Mutations in a nanobody designed against a heavy metal-associated domain-containing protein

The target was a heavy metal-associated domain-containing protein from Actinomycetes, or possibly one domain of it.

Target sequence: MGGSTMCGCHSDAGPVERSVTGLDFVVTGMSCGSCATKVTEAVRGVPGVTDVEVDVATGRLTVAGDVRDADVTAAVSGAGYATTRS

Starting nanobody (VHH), numbered sequentially along the chain: QVKLEESGGGLVQAGGSLRLSCAASERADSIYAMAWFRQAPGAEREFVAVIKWDDGSTYYADSVKGRFTISRDNAKVTVYLQMNNLKREDTAVYFCAVILFSESGSKYRMRNYWGQGTQVTVSS

Backbone model:
Amino acid sequence: MGGSTMCGCHSDAGPVERSVTGLDFVVTGMSCGSCATKVTEAVRGVPGVTDVEVDVATGRLTVAGDVRDADVTAAVSGAGYATTRS
Amino acid sequence: QVKLEESGGGLVQAGGSLRLSCAASERADSIYAMAWFRQAPGAEREFVAVIKWDDGSTYYADSVKGRFTISRDNAKVTVYLQMNNLKREDTAVYFCAVILFSESGSKYRMRNYWGQGTQVTVSS
Repeated sequence: MGGSTMCGCHSDAGPVERSVTGLDFVVTGMSCGSCATKVTEAVRGVPGVTDVEVDVATGRLTVAGDVRDADVTAAVSGAGYATTRS
Repeated sequence: QVKLEESGGGLVQAGGSLRLSCAASERADSIYAMAWFRQAPGAEREFVAVIKWDDGSTYYADSVKGRFTISRDNAKVTVYLQMNNLKREDTAVYFCAVILFSESGSKYRMRNYWGQGTQVTVSS
């Protein structure tokens, strides 16, 4: 495992608790690789997104970064898919 | 972890040319696209050009169309930006970006990585 070291000893002045890494969603109608590509491309375009993962077997979408649920939901809807927060 | 090595920046007179290079430490088959962005002092980072790795399709910001050309060398996993007819407004830090795409079983993942930037300064 590469030695990516977070400097976890210091805290930023005045922030809320570090957010959970990744928001989880369920995307309906996503059953193939081309659907997964469309969804990942749409979500990656949201400002603040750093990592997008889609699992077509479960319909799960995980989004890492400093993003809001609503921005992700809008991006997925724009790609033609429905999503719910899990 | 992806390593991006940018080079080719520098000082150039208006009307001149520069060629930027960015080599990625990733395997070519994991790359979705490579791109150039730039950021002038006090401004937001803005898109310059992108090349998709699968078919070589390119897209440019309107401000650089006809003057800049993005290209690639698949074997070296390297993207280039040929900048011609440079203008003072092209002065900025130029960032290389790589967009990785991977598929494992039923999982699909897309990730962005950024270089540290190379300065381009256009003098009149």

All structures and effects on binding described here came from computation rather than experiment.

(1) Y108→V, in the binder's CDR3 loop, left predicted binding essentially unchanged. The starting nanobody could not be placed reliably on the target, so there were no earlier contacts for comparison. In the variant, V108 lay against target A36 and formed a main-chain hydrogen bond with target V54. The starting design remained the parent sequence.

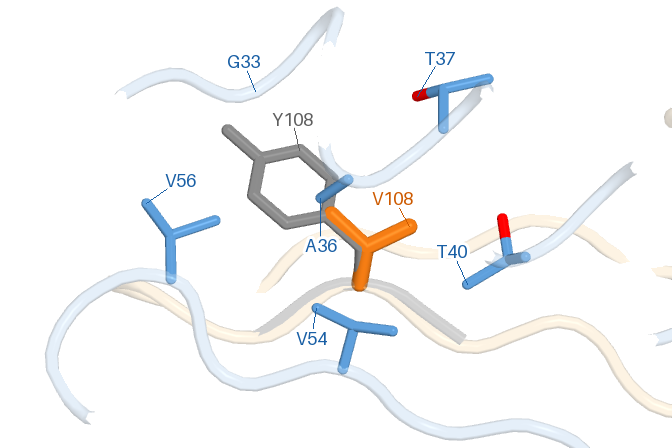
Y108→V near target G33, A36, T37, T40, V54 and V56, with the old side chain in gray, the new one in orange and target residues in blue. Each close-up shows one of several predicted models, with close polar atoms joined by dashes; the discussion ignores those that don't recur across predictions.

(2) I99→Y + R109→E, both in CDR3, was expected to reduce affinity. The pair added an aromatic ring and reversed a positive charge. Neither the parent sequence nor the variant had a dependable binding mode, so the loss could not be traced to a contact or to either mutation. The variant was discarded.

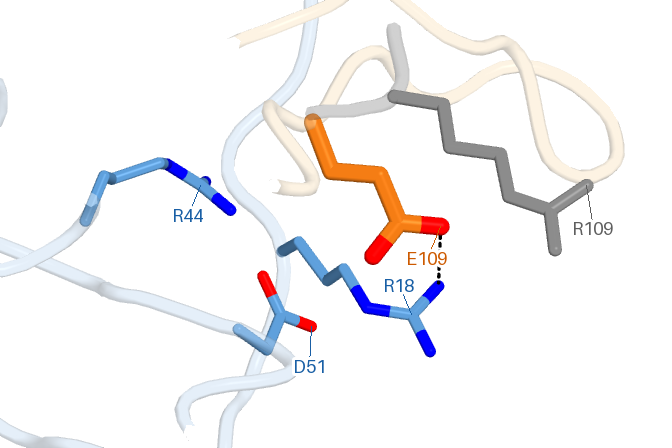
R109→E near target R18, R44 and D51, with the old binder superimposed on the new pose.

(3) The predicted effect of M110→D was negative. A flexible, nonpolar CDR3 side chain became a short acidic one, which is generally costly to bury. The binder's placement was uncertain before and after, leaving no contacts to explain the result, and methionine was kept.

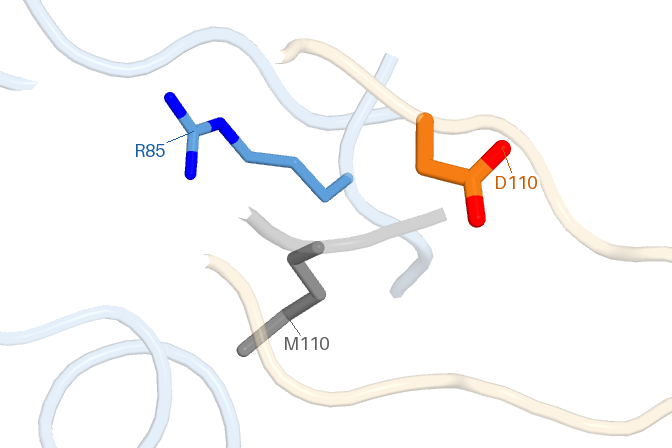
M110→D near target R85, with the old binder superimposed on the new pose.

(4) S106→G ranked lower than the parent sequence. Glycine removes a hydroxyl group and gives the backbone more freedom, but with neither complex well defined, the cause remained open. Serine stayed at this CDR3 position.

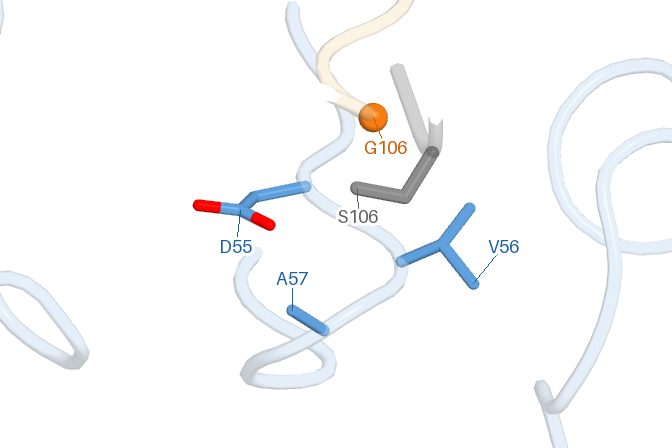
S106→G with target D55, V56 and A57.

(5) N112→T was expected to enhance affinity. Whereas the asparagine form had no settled position on the target, T112 in CDR3 made a defined set of hydrogen bonds. It bonded to R44 on a target helix and to the backbone of T50 on a target strand, and its own main chain bonded to target T50 and D51. Threonine's β-branched shape favors an extended backbone, which may have helped the loop align with that strand. This variant became the parent sequence.

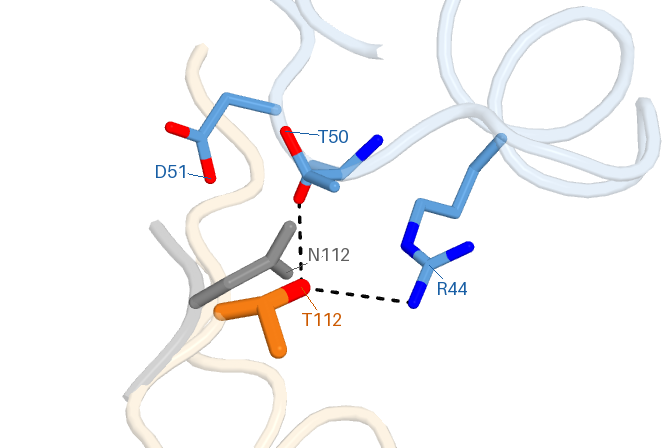
N112→T near target R44, T50 and D51, with the old binder superimposed on the new pose.

(6) With F101→L, predicted binding was reduced. F101 in CDR3 had only grazed T37 on the target helix, yet the leucine variant could no longer be positioned with confidence. So marginal a contact did not explain the loss, although the ring may have helped to shape the loop. The mutation was dropped.

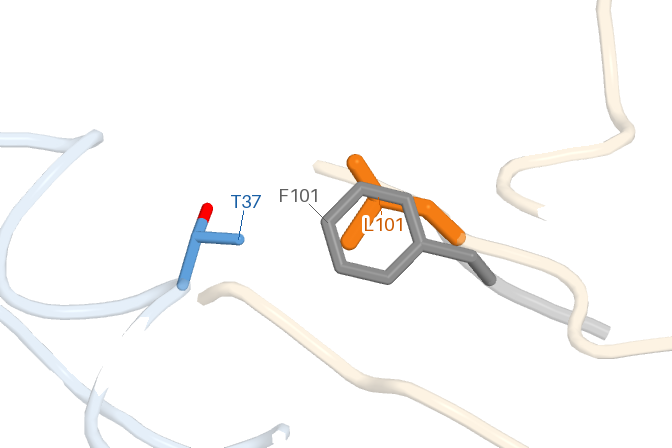
F101→L with target T37.

(7) R111→L ranked higher. R111 in CDR3 had rested against target R18 and D51 and hydrogen-bonded to the R18 backbone, at the price of bringing two positive charges together. Leucine gave up the hydrogen bond but kept both packing contacts. The binder also shifted, so that its T112 backbone bonded to target R18 and its Y113 lay against the same residue. Removing the repulsion probably let this stretch of the loop settle around R18. L111 was carried forward.

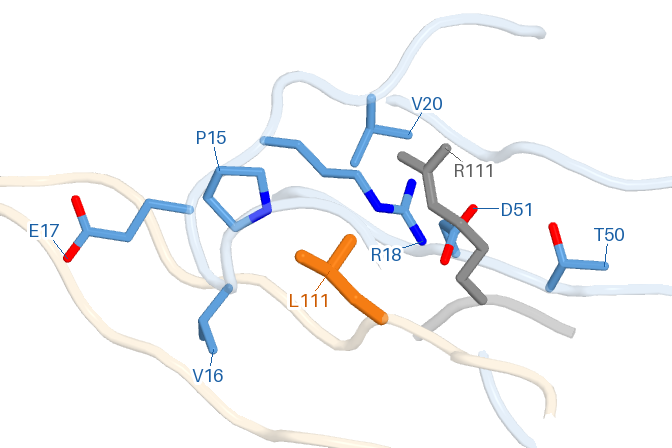
R111→L with target P15, E17, R18, V20, T50 and D51.

(8) The T112→K variant was expected to be a much weaker binder. T112 had linked target R18, R44, T50 and D51 through hydrogen bonds, and with lysine no reliable binding mode remained. A long, positive side chain was probably ill suited to a compact polar site flanked by arginines. Threonine was retained.

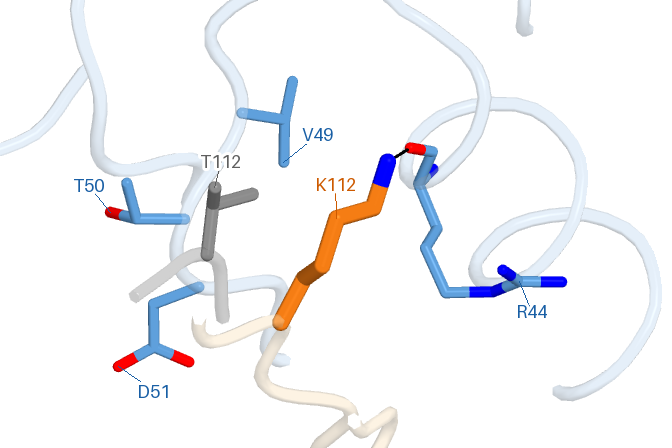
T112→K with target R44, V49, T50 and D51.

(9) S106→T + L111→R had a negative predicted effect. T106 preserved serine's hydrogen bonds to target D55 and V56 and its contact with target A57, while adding packing against V56. The restored R111 formed a salt bridge with target D51 and bonded to the backbone of target R18 and S19, but lacked leucine's packing against R18. The binder moved, its T112 and Y113 lost their contacts with R18, and its E44 approached the like-charged target D66. Because the pair reversed variant 7, arginine was the likelier cause, despite its salt bridge. Neither mutation was kept.

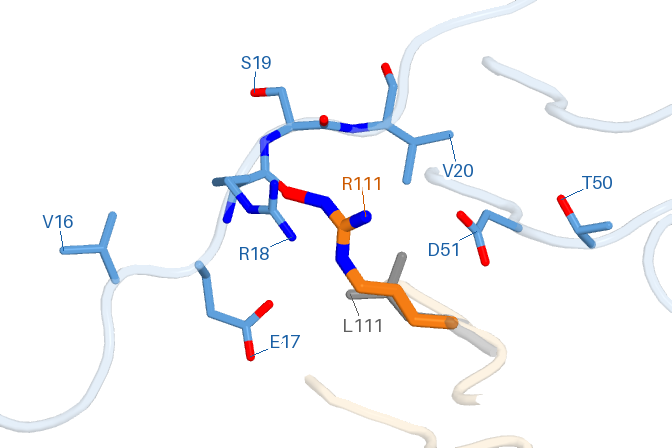
L111→R with target E17, R18, S19, V20, T50 and D51.

(10) Predicted binding improved with S102→R. Serine at this CDR3 position had scarcely reached E17 in a target loop, whereas the longer arginine lay against it and formed a salt bridge. The gain plausibly came from added reach and a complementary charge. R102 was incorporated into the parent sequence.

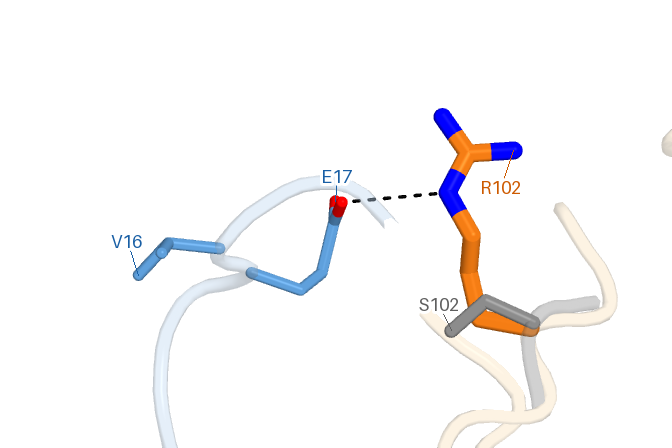
S102→R with target V16 and E17.

(11) I99→R + Y113→L ranked lower. I99 had packed against target R44, while arginine bonded to the backbone of target V49 and placed a positive charge beside R44. Y113 in CDR3 had hydrogen-bonded to target E17 and R18 and rested on R18, which leucine only brushed. Binder M110 also exchanged its contact with target E41 for one with target V52. Either the repulsion or the lost tyrosine contacts could have been responsible, and the pair was set aside.

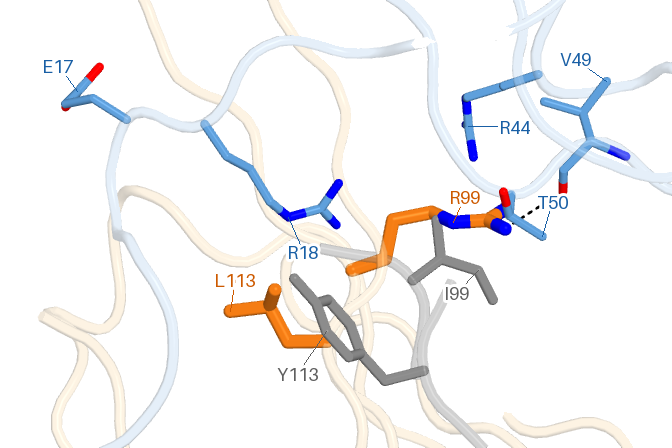
I99→R + Y113→L with target E17, R18, R44, V49 and T50.

(12) L111→K was expected to reduce affinity sharply. Leucine's packing against target E17, R18 and D51 gave way to a hydrogen bond to the R18 backbone, and binder T112 lost its own bond to R18. Together with the arginine results, this suggested that the site preferred nonpolar packing to a positive charge beside R18, even with acidic residues nearby. Leucine remained in place.

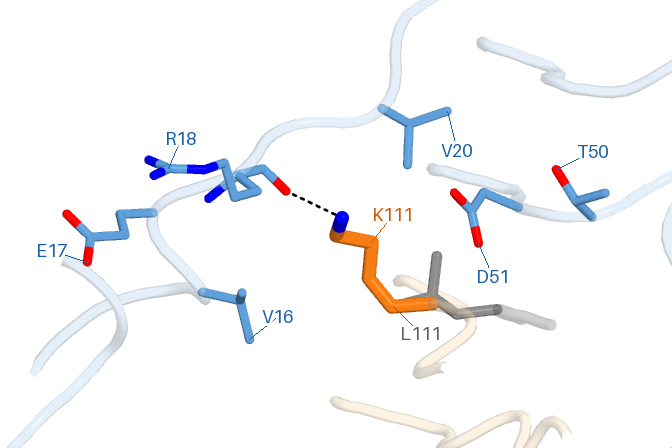
L111→K with target V16, E17, R18, V20, T50 and D51.

(13) The predicted effect of K107→L was neutral. K107 in CDR3 had formed a salt bridge with target E53 and leaned on target D55, and leucine packed against both. The salt bridge either contributed little, as is common for exposed ion pairs, or was offset by the new packing. The parent sequence kept its lysine.

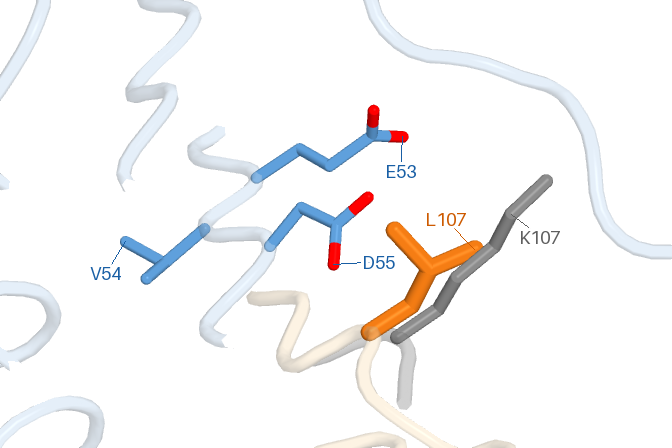
K107→L near target E53, V54 and D55, with the old binder superimposed on the new pose.

(14) S106→Y ranked about level with the parent sequence. Tyrosine lost the hydrogen bond to target D55 but retained the main-chain bond with target V56, and it packed against V56 as well as A57. Binder K107 gained a salt bridge with D55. These changes appeared to balance, and the mutation was not adopted.

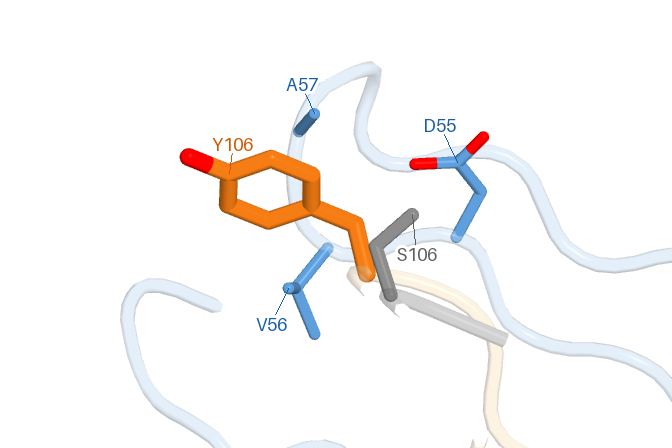
S106→Y with target D55, V56 and A57.

(15) S106→T on its own made no appreciable difference to predicted binding. Like serine, threonine bonded to target D55, paired with the backbone of target V56 and touched target A57. Its extra packing against V56 brought no evident benefit, so serine stayed. The result supported L111→R as the source of the loss in variant 9.

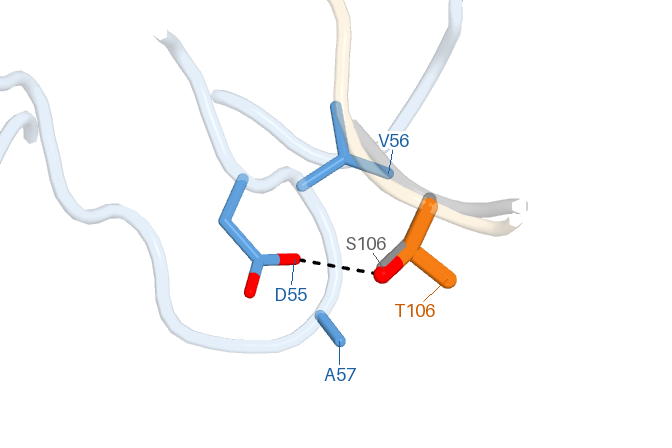
S106→T with target D55, V56 and A57.

(16) Y108→R greatly reduced predicted binding. The tyrosine had covered a nonpolar patch formed by G33 and A36 on the target helix and V56 in a neighboring target loop. Arginine kept the main-chain bond with target V54 but none of this packing, and binder R109 lost its salt bridge with target E53. A flexible, charged side chain was apparently a poor substitute for a ring on this surface, and it was rejected.

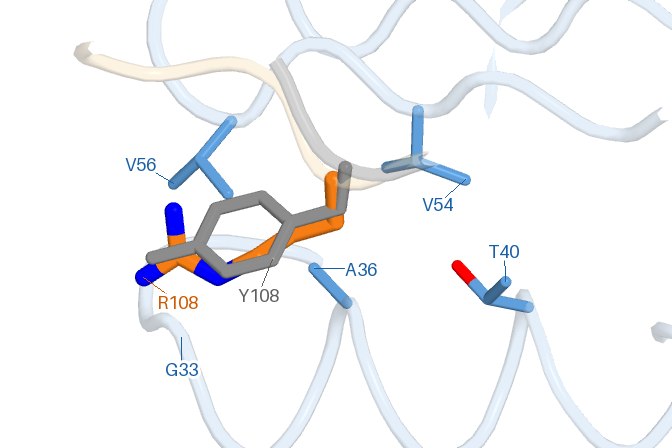
Y108→R with target G33, A36, T40, V54 and V56.

(17) Y108→N was expected to give a weaker binder. Asparagine maintained the backbone pairing with target V54 and added a hydrogen bond to target T37, but left target G33, A36 and V56 without tyrosine's packing. The new bond may have made the loss milder than with arginine, without replacing the nonpolar contact. Tyrosine was kept.

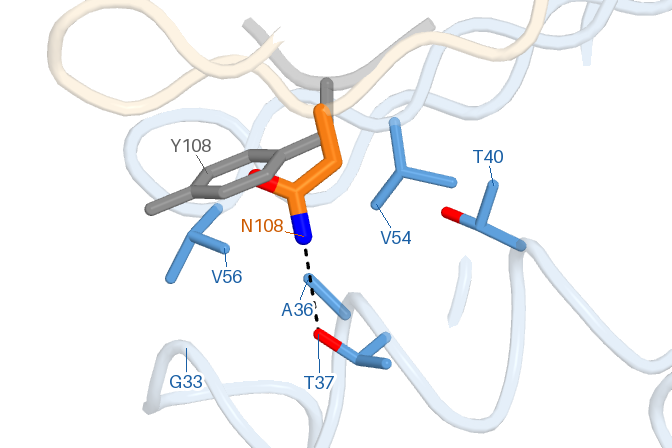
Y108→N with target G33, A36, T37, T40, V54 and V56.

(18) For I99→Y + F101→Y, the predicted effect was positive. Y99 lay against target R44, as isoleucine had. F101 had made only glancing contact with target T37 and T40, whereas Y101 packed against and hydrogen-bonded to target E41, which binder M110 no longer contacted. The added hydroxyl at 101 offered a plausible explanation, but neither mutation was tested alone, and I99→Y had also been part of the lower-ranking variant 2. Both were carried forward.

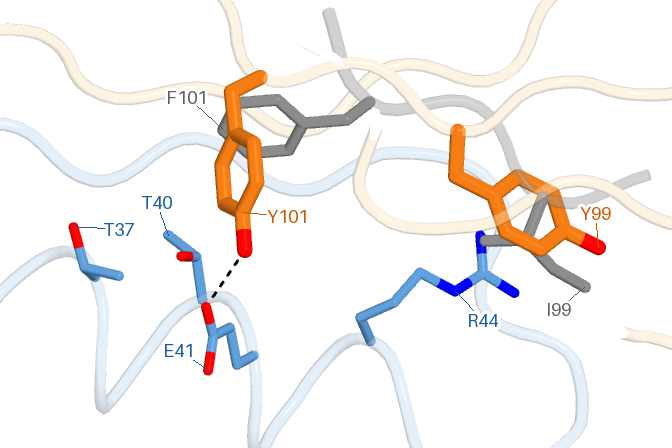
I99→Y + F101→Y with target T37, T40, E41 and R44.

(19) Y108→A ranked far lower. It removed the ring that had covered target G33, A36 and V56, and the binder's placement became uncertain. Alanine is nonpolar but was probably too small to span the patch. The larger valine had been tolerated in variant 1, though only against a parent sequence that was itself poorly placed. Y108 was retained.

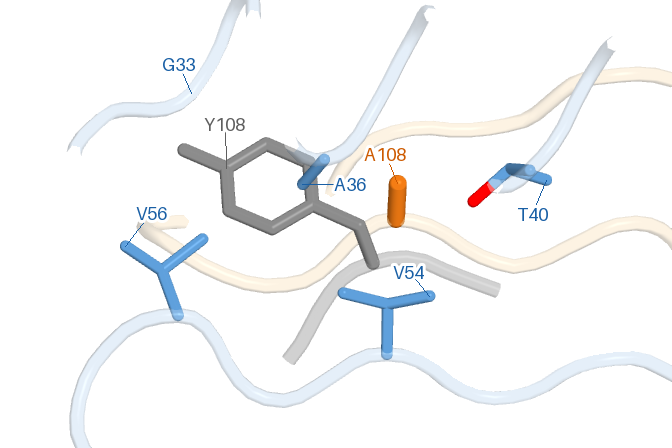
Y108→A with target G33, A36, T40, V54 and V56.

The best design overall was variant 18, which carried I99→Y + F101→Y + S102→R + R111→L + N112→T. It had a confidently modelled interface and was expected to be a much stronger binder than the starting nanobody.

Final sequence: QVKLEESGGGLVQAGGSLRLSCAASERADSIYAMAWFRQAPGAEREFVAVIKWDDGSTYYADSVKGRFTISRDNAKVTVYLQMNNLKREDTAVYFCAVYLYRESGSKYRMLTYWGQGTQVTVSS

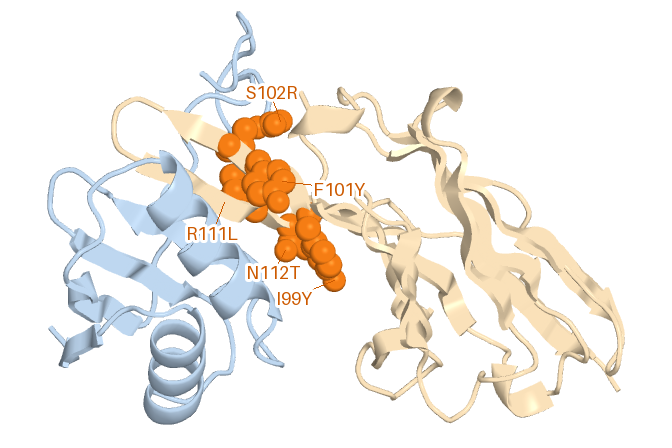
The whole final complex, with the target in pale blue, the binder in pale orange and the side chains that differ from the start as orange spheres.

Overall, the predictions favored a CDR3 that ran along the target's strand, with binder S106, Y108 and M110 pairing backbone to backbone with target V56, V54 and V52, respectively. The clearest side-chain preferences were a large aromatic residue at binder position 108 for the target's G33, A36 and V56 patch, a nonpolar leucine at 111 against target R18 and D51, and a compact, hydrogen-bonding threonine at 112 beside target R44 and T50.

Around this core, the favored design met E41 and R44 on the target helix with Y32 of CDR1, Y99, Y101 and M110. It also paired binder R109 with target E53 and laid binder Y113 against target R18. Arginine was preferred at 102, although its salt bridge with target E17 was not among the contacts of the final model. Binder positions 106 and 107 were more permissive, accepting threonine or tyrosine at the former and leucine at the latter.

The predictions disfavored positive charge at binder positions 111 and 112, and possibly 99, all of which lay near target R18 or R44. They also disfavored arginine, asparagine or alanine at 108 and, with less structural explanation, leucine at 101, glycine at 106 and aspartate at 110.